The target was a TolC family protein from an Acidobacteriota bacterium, possibly a single domain of it.

Target sequence: MAGLRNEISLKESVATLEILNAKDEHSKPLYSNETARNAAINLALAANPEYQELDRKLAAIEMERAQGYAALERLRGEFKLYLLDRQQALAMVRDSVLA

Starting minibinder sequence: SGEIPERTEQMLKGVRILRRAAREDGQPPSVQRANARAYDVLERVLRLLRRDPEAHGEAIRILERYLAEDGNLPVHRAAAENLIALNRRALAS

Predicted complex (target, then binder):
Amino acid sequence: MAGLRNEISLKESVATLEILNAKDEHSKPLYSNETARNAAINLALAANPEYQELDRKLAAIEMERAQGYAALERLRGEFKLYLLDRQQALAMVRDSVLA
Amino acid sequence: SGEIPERTEQMLKGVRILRRAAREDGQPPSVQRANARAYDVLERVLRLLRRDPEAHGEAIRILERYLAEDGNLPVHRAAAENLIALNRRALAS
């Protein structure tokens, strides 16, 4: 979670710095524009086995969290429907008394 | 292994973007040759793995042959070494 996100962010920063500092044999920047730099960073991260394992772990944790929030929302919806059903029943009793 | 075909396509797109950018930048001929060699070997390996996701041994051999050649830029050598490590992990699992 927080430690995992920090480790992922560190690896992304290291890859970015490596690409920004990458030089050709004449000491000129190898990646001269933002599109090339972004493609190079994405390729480096996709090829990095340690990064891929961390990214996979984070995705699994986020999936579990999303499933938990979905379960809570279902419970809230069920309770809301129960309350509306009780209010409707009470209103029907009141209407029959007035008649 | 279901994730490997999608990652392979993403990496192929990245290689193609880099190849196009290198052609458009007007870099010196020696840099153009180093770029071409690197992108050729990466694309060759990625096309192999797209066709046969279990061809990890052949992918490693292609990358090792590339690394044995002179004139490769450090950033390109690092990419090849990372891909070798990815394929070795796949063989071990």
């Amino acid at each position: 979670m927080a430690g995992l996100r920090n480790e992922i962010s560190l690896k992304e920063s290291v890859a970015t710095l490596e690409i920004l500092n990458a030089k050709d044999e004449h000491s000129k920047p190898l990646y001269s524009n933002e599109t090339a730099r972004n493609a190079a960073i994405n390729l480096a991260l996709a090829a990095n086995p340690e990064y891929q394992e961390l990214d996979r772990k984070l995705a699994a944790i986020e999936m579990e969290r999303a499933q938990g929030y979905a379960a809570l929302e279902r419970l809230r919806g069920e309770f809301k429907l129960y309350l509306l059903d009780r209010q409707q029943a009470l209103a029907m009793v009141r209407d029959s008394v007035l008649a | 292994s279901g994730e490997i075909p999608e990652r392979t396509e993403q990496m192929l797109k990245g290689v193609r973007i880099l190849r196009r950018a290198a052609r458009e930048d007007g870099q010196p001929p020696s840099v153009q040759r180093a770029n071409a060699r690197a992108y050729d070997v990466l694309e060759r390996v990625l096309r192999l793995l797209r066709r046969d996701p279990e061809a990890h041994g052949e992918a490693i051999r292609i990358l090792e042959r590339y690394l044995a050649e002179d004139g490769n830029l450090p950033v390109h050598r690092a990419a090849a070494e990372n891909l070798i490590a990815l394929n070795r992990r796949a063989l071990a699992s």

All structures and binding effects described here were predicted by computation, and none was measured.

The first variant combined V31M and R89Q. The binder's Val31, in helix 2, had packed against the target's Asp24, while Arg89, in helix 4, had rested on the target's Pro49 and hydrogen-bonded to its backbone. In terms of predicted binding, the pair was a large step backward from the incumbent, here the starting design. No reliable bound structure emerged. Crowding by the longer methionine or loss of the arginine's hydrogen bond could have been responsible, but this variant could not separate them.

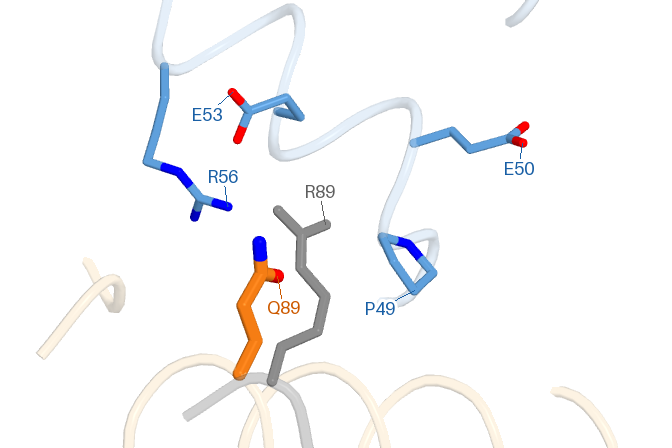
R89Q near the target's Pro49, Glu50, Glu53 and Arg56, with the old side chain in gray, the new one in orange and target residues in blue. Throughout, dashed lines are the polar contacts of just the one model drawn; a bond that most other predictions lack is treated as absent in the text.

E6R reversed the charge of a helix 1 residue that had no steady contact with the target. With this mutation, predicted binding weakened sharply, and the binder could not be placed with confidence. The contacts offered no explanation, although the reversal may have disturbed the charge balance of the binder's own helix.

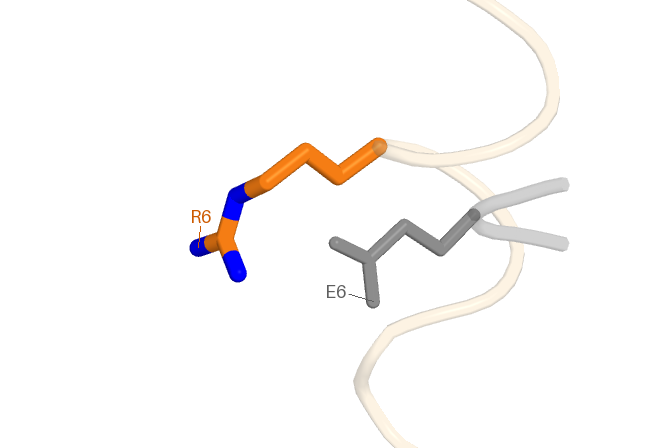
E6R overlaid on the earlier design's pose, with no target residue near enough to be drawn.

N35Q lengthened a helix 2 side chain that had only grazed the target's Leu30. Grafting it onto the incumbent left the modelled grip essentially unchanged, and it was not retained. Gln35 now packed on Leu30, and the binder's Ile17 and Leu42 gained contacts with the target's Thr35 and Leu43. However, the binder's Met11 lost Ala47 and Val15 lost Leu43, so gains and losses may have cancelled.

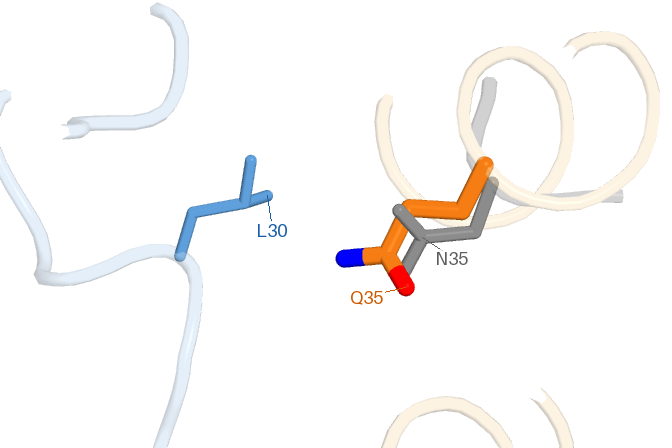
N35Q beside the target's Leu30.

L18N altered the helix 1 leucine that lay against the target's Tyr31, Ala36, Ala39 and Ala40. The variant showed a large loss in predicted affinity and had no dependable binding mode. Alanines offer no side-chain hydrogen bonds, so an amide placed over them would probably give up its water with little in return.

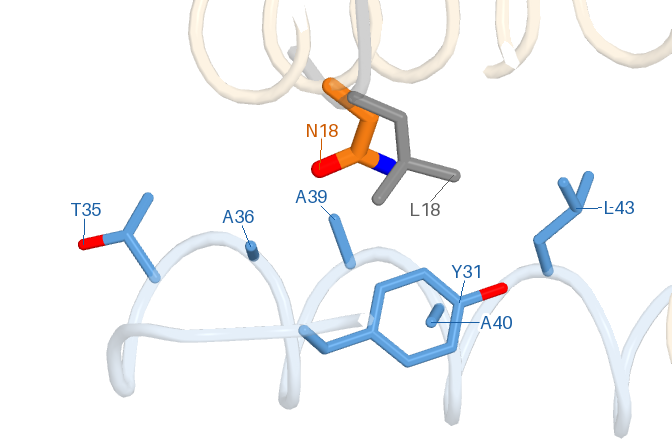
L18N overlaid on the earlier pose, near the target's Tyr31, Ala36, Ala39 and Ala40.

M11Y and L91I were introduced together. Met11, in helix 1, had packed on the target's Leu43, Ala46 and Ala47, whereas Leu91, in helix 4, made no lasting contact. In computed binding, the variant fell far behind the incumbent, with no convincing complex. A rigid ring may have fitted poorly where flexible methionine had lain, though an effect of isoleucine on helix 4 could not be excluded.

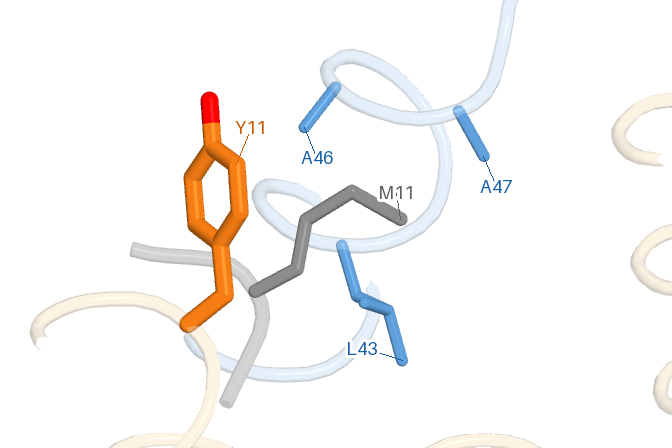
M11Y overlaid on the earlier pose, facing the target's Leu43, Ala46 and Ala47.

V15T exchanged a methyl group for a hydroxyl on a helix 1 residue that had packed against the target's Leu43. Predicted binding became much weaker, and the binder's position was left uncertain. Because threonine and valine have nearly the same shape, polarity beside the leucine was the likely cause.

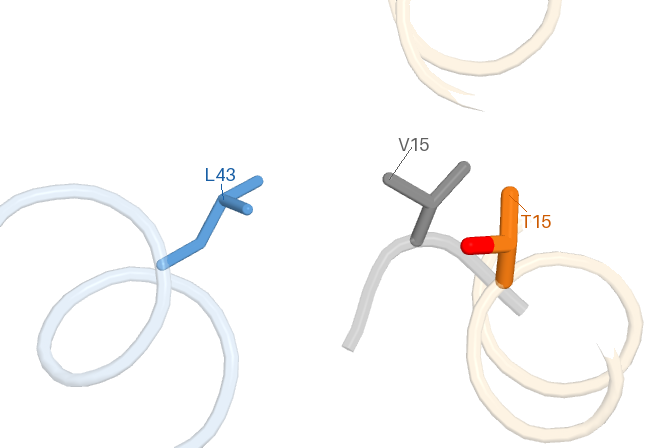
V15T overlaid on the earlier pose, next to the target's Leu43.

R89L removed the helix 4 arginine that had both packed on the target's Pro49 and hydrogen-bonded to its backbone. The mutation greatly loosened the modelled grip, leaving no trustworthy pose. Leucine's side chain cannot form hydrogen bonds, and it may have been ill suited to a polar edge of the site, close to the target's Glu50 and Glu53.

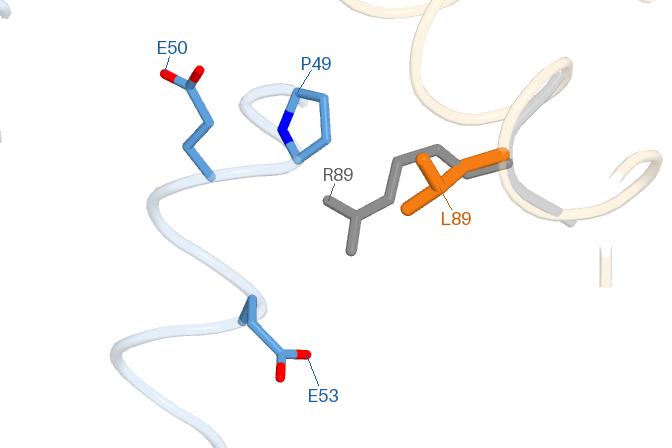
R89L overlaid on the earlier pose, near the target's Pro49, Glu50 and Glu53.

V75R put a long, charged side chain in place of the helix 4 valine that had touched the target's Ala22. The expected result was a large loss of affinity, and no bound arrangement was well supported. Arginine was probably too bulky or too polar for this small hydrophobic contact.

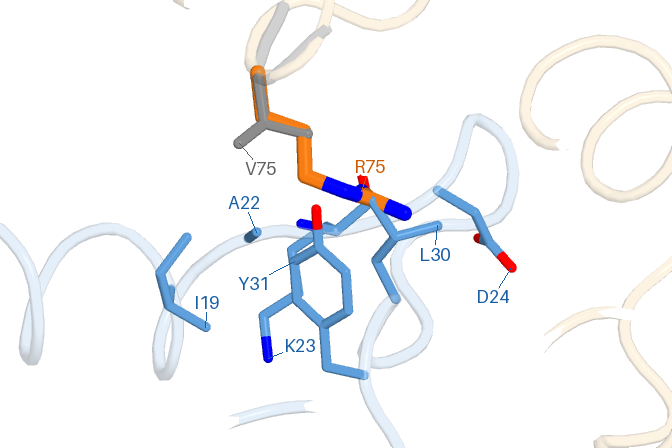
V75R overlaid on the earlier pose, among the target's Ile19, Ala22, Lys23, Asp24, Leu30 and Tyr31.

Q27H lay in the loop between helices 1 and 2, where the binder's Gln27 had hydrogen-bonded to the backbone of the target's Leu30. In predicted binding it was an improvement, and the variant became the incumbent. His27 kept that bond, added another to the target's Asp24 and packed on Lys28 and Leu30, although the binder's Leu73 lost contact with Asp24. The imidazole ring seemed to suit this target loop by offering both hydrogen-bonding groups and a flat packing surface.

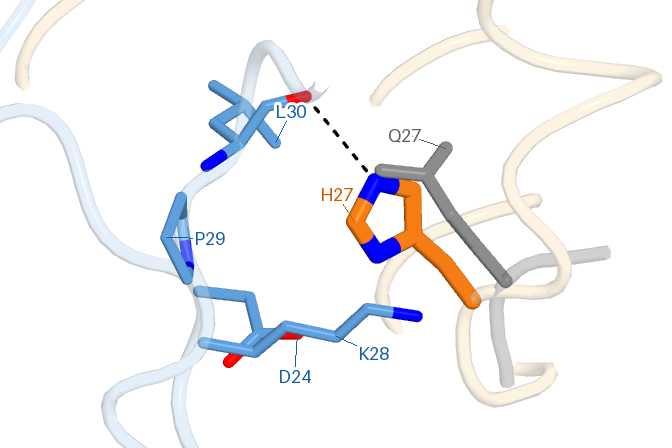
Q27H against the target's Asp24, Lys28, Pro29 and Leu30.

L18V and D25N were then made on this background. Leu18 had covered the target's Tyr31, Ala36, Ala39 and Ala40, and the binder's loop residue Asp25 had formed a backbone hydrogen bond with the target's Lys28 and a hydrogen bond with Ser32. With both mutations, computed binding weakened greatly, and no credible complex was obtained. Valine may have been too short to cover the patch, and asparagine removed a negative charge near a lysine, but neither effect was isolated.

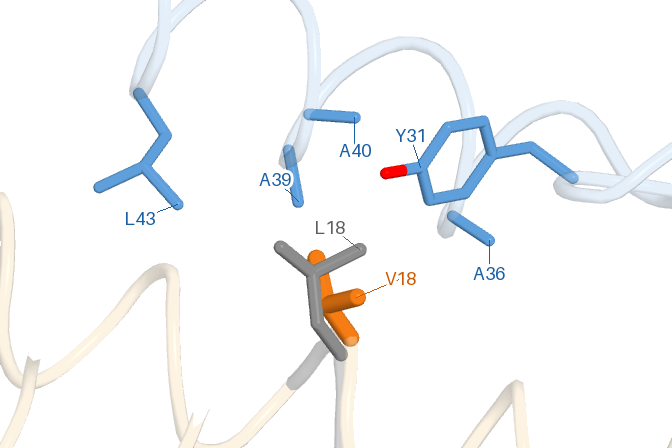
L18V beside the target's Tyr31, Ala36, Ala39, Ala40 and Leu43.

R89Q was next tested alone. In the incumbent, Arg89 packed on the target's Pro49 without the earlier hydrogen bond. The mutation left the predicted grip about the same and was not kept. Gln89 only brushed Pro49, suggesting that close packing there was dispensable and that polarity might be what distinguished glutamine from leucine. The result also cast suspicion on V31M in the first variant, although the backgrounds differed.

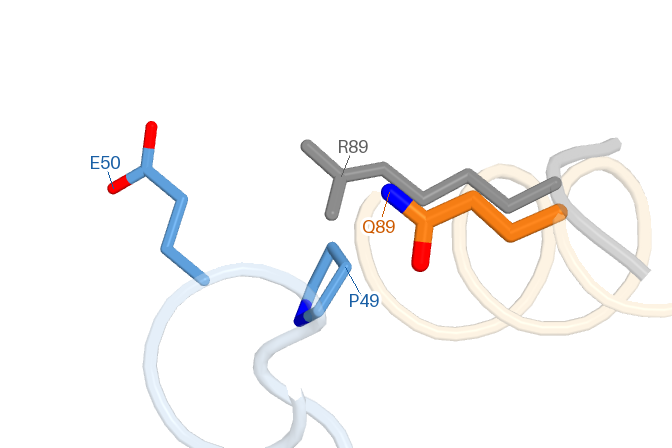
R89Q near the target's Pro49 and Glu50.

I4T and G26P changed two loop residues. Ile4, near the binder's amino terminus, had no steady target contact, and Gly26 lightly touched the target's Lys28. The variant gained predicted affinity, and both mutations were carried forward. Thr4 likewise made no steady contact, while Pro26 formed a backbone hydrogen bond with Lys28. The binder's Asp25 gained a salt bridge to Lys28, and His27 and Pro28 packed on the target's Asp24, though His27 lost its bond to the Leu30 backbone. Proline plausibly stiffened the loop in a useful shape, but its contribution was not separated from that of I4T.

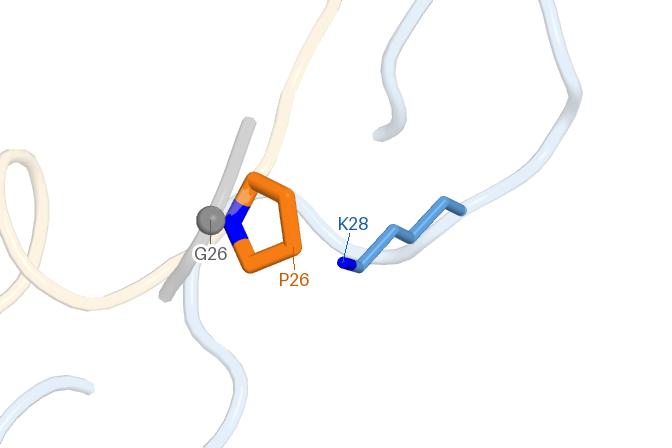
G26P beside the target's Lys28.

L42Y enlarged a helix 2 residue that had made only glancing contact with the target's Leu43. In terms of modelled binding, this was a large step backward. Tyr42 engaged Leu43 no more closely, and the binder's Pro28 lost its packing on the target's Asp24 and Glu25. The ring may have shifted the binder's helices and displaced the loop, although the local contacts did not show how.

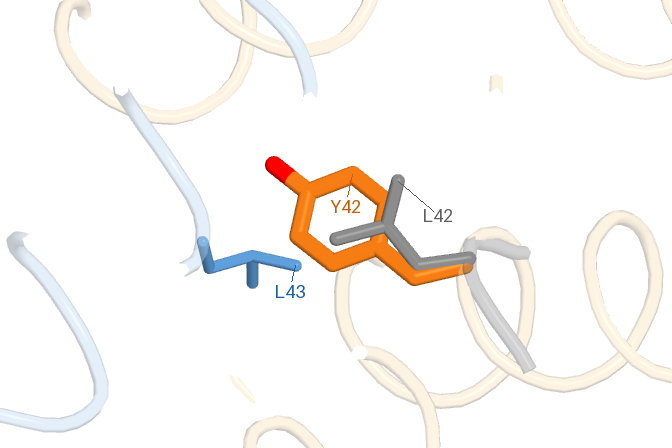
L42Y near the target's Leu43.

D25E added a methylene group to the binder's loop aspartate, which had a salt bridge with the target's Lys28 and a hydrogen bond with Ser32. Predicted binding declined steeply. Glu25 still bonded to Ser32 and packed on it, but the salt bridge disappeared, as did the contacts of the binder's His27 with Asp24 and Lys28. Since the charge was preserved, side-chain length appeared to matter to the fit between the two loops.

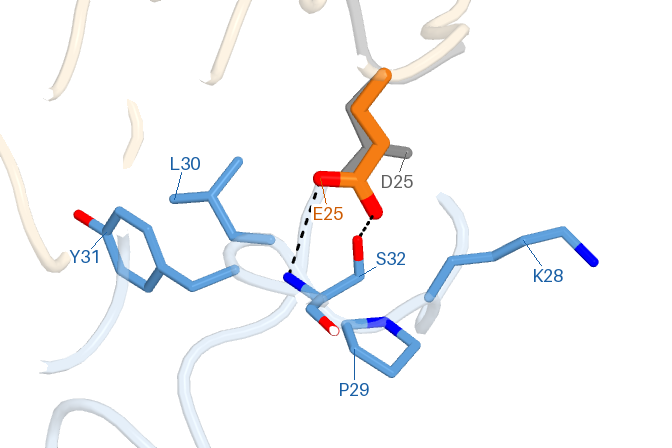
D25E along the target's loop from Lys28 to Ser32.

M11W was paired with P26D. Met11 had packed on the target's Leu43, Ala46 and Ala47, and Pro26 had made the backbone hydrogen bond with Lys28. Adding the pair to the incumbent severely loosened its predicted hold, and the docking became unreliable. Tryptophan may have crowded the helical contact, or aspartate may have relaxed the loop. Both variants with an aromatic residue at position 11 thus fared poorly, but each carried a second mutation.

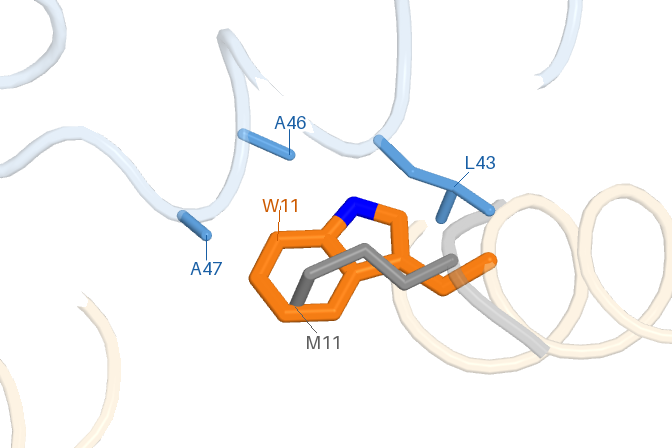
M11W facing the target's Leu43, Ala46 and Ala47.

N82G removed a helix 4 side chain that had packed on the target's Ala47, Asn48 and Pro49. The variant was computed to gain affinity and became the incumbent. Gly82 made only faint contact with Ala47 and Pro49, while the binder's Leu86 gained packing on the target's Gln52. Although glycine usually destabilizes a helix, the space it freed may have let helix 4 settle more favorably against the target.

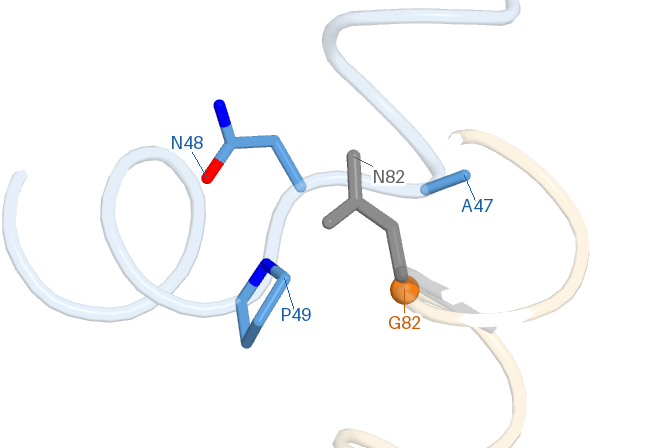
N82G opposite the target's Ala47, Asn48 and Pro49.

S1V replaced the binder's amino-terminal serine, which had grazed the target's Arg56. In predicted binding it was neither a gain nor a loss, and it was not adopted. Val1 had no steady target contact, as would be expected of a mobile terminus that contributed little.

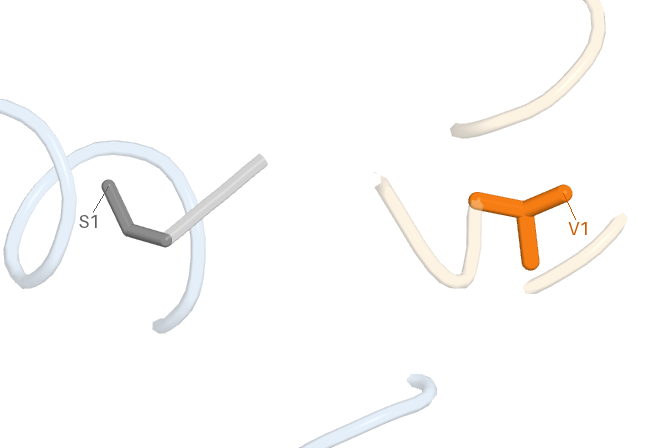
S1V with the old binder overlaid on the new pose and no target residue close enough to be drawn.

L18G removed the helix 1 side chain that had covered the target's Tyr31, Ala36, Ala39 and Ala40. Predicted binding weakened drastically, and no well-defined complex remained. Glycine presumably left the patch uncovered and may also have loosened the helix. Together with the asparagine and valine variants, this pointed to a need for leucine's hydrophobic reach.

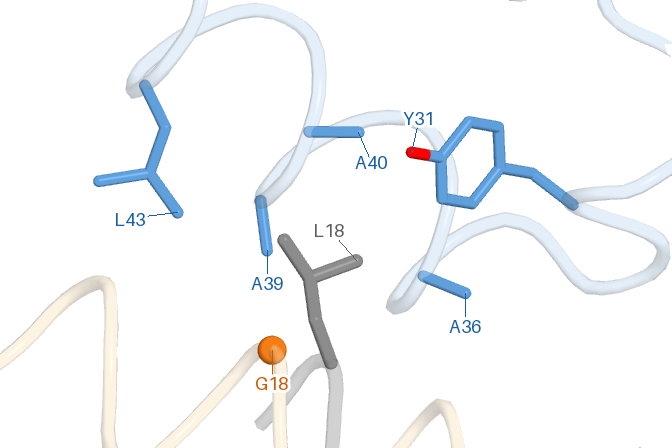
L18G beside the target's Tyr31, Ala36, Ala39, Ala40 and Leu43.

The best design overall carried I4T, G26P, Q27H and N82G. Its predicted binding was far better than that of the starting design, and its interface was modelled with confidence.

Final sequence: SGETPERTEQMLKGVRILRRAAREDPHPPSVQRANARAYDVLERVLRLLRRDPEAHGEAIRILERYLAEDGNLPVHRAAAEGLIALNRRALAS

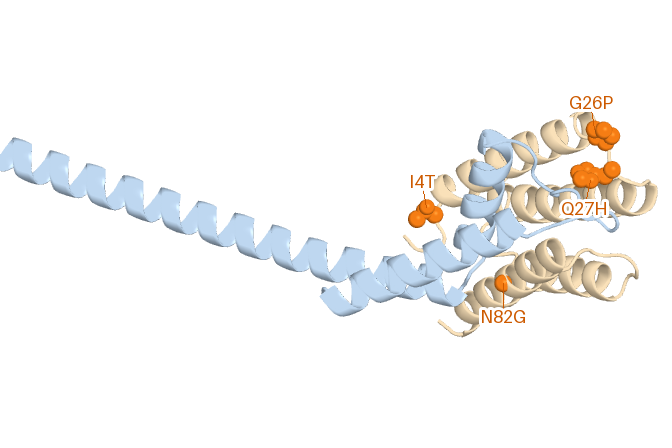
The final complex, with the target in pale blue, the binder in pale orange and side chains that differ from the start as orange spheres.

The predictions favored a binder that laid aliphatic side chains along the target's alanine-rich helix. In helix 1, this meant Leu18 over Tyr31, Ala36, Ala39 and Ala40, Val15 on Leu43, and Met11 on Leu43 and Ala46, supported by Ile17 on Thr35 and Ala39 and by Arg7 hydrogen-bonding to Gln52. They disfavored polar residues at binder positions 15 and 18, shortening at 18 and, less certainly, aromatic rings at 11.

Against the target's loop from Asp24 to Ser32, the predictions favored precisely placed polar groups on a probably stiffened binder loop. Aspartate, rather than glutamate, at position 25 engaged Lys28 and Ser32, while His27 bonded to Asp24 and packed on Lys28 and Leu30. Pro26 and Pro28 flanked the histidine, and the binder's Ser30 bonded to the target's Glu25.

Around the target's Ala47, Pro49 and Gln52, the predictions favored glycine over asparagine at binder position 82, hydrophobic packing from Leu83, Ala85 and Leu86, and arginine or glutamine rather than leucine at 89. Elsewhere, they argued against tyrosine at 42 and arginine at 6 or 75, even though the original residues there had made little or no contact with the target.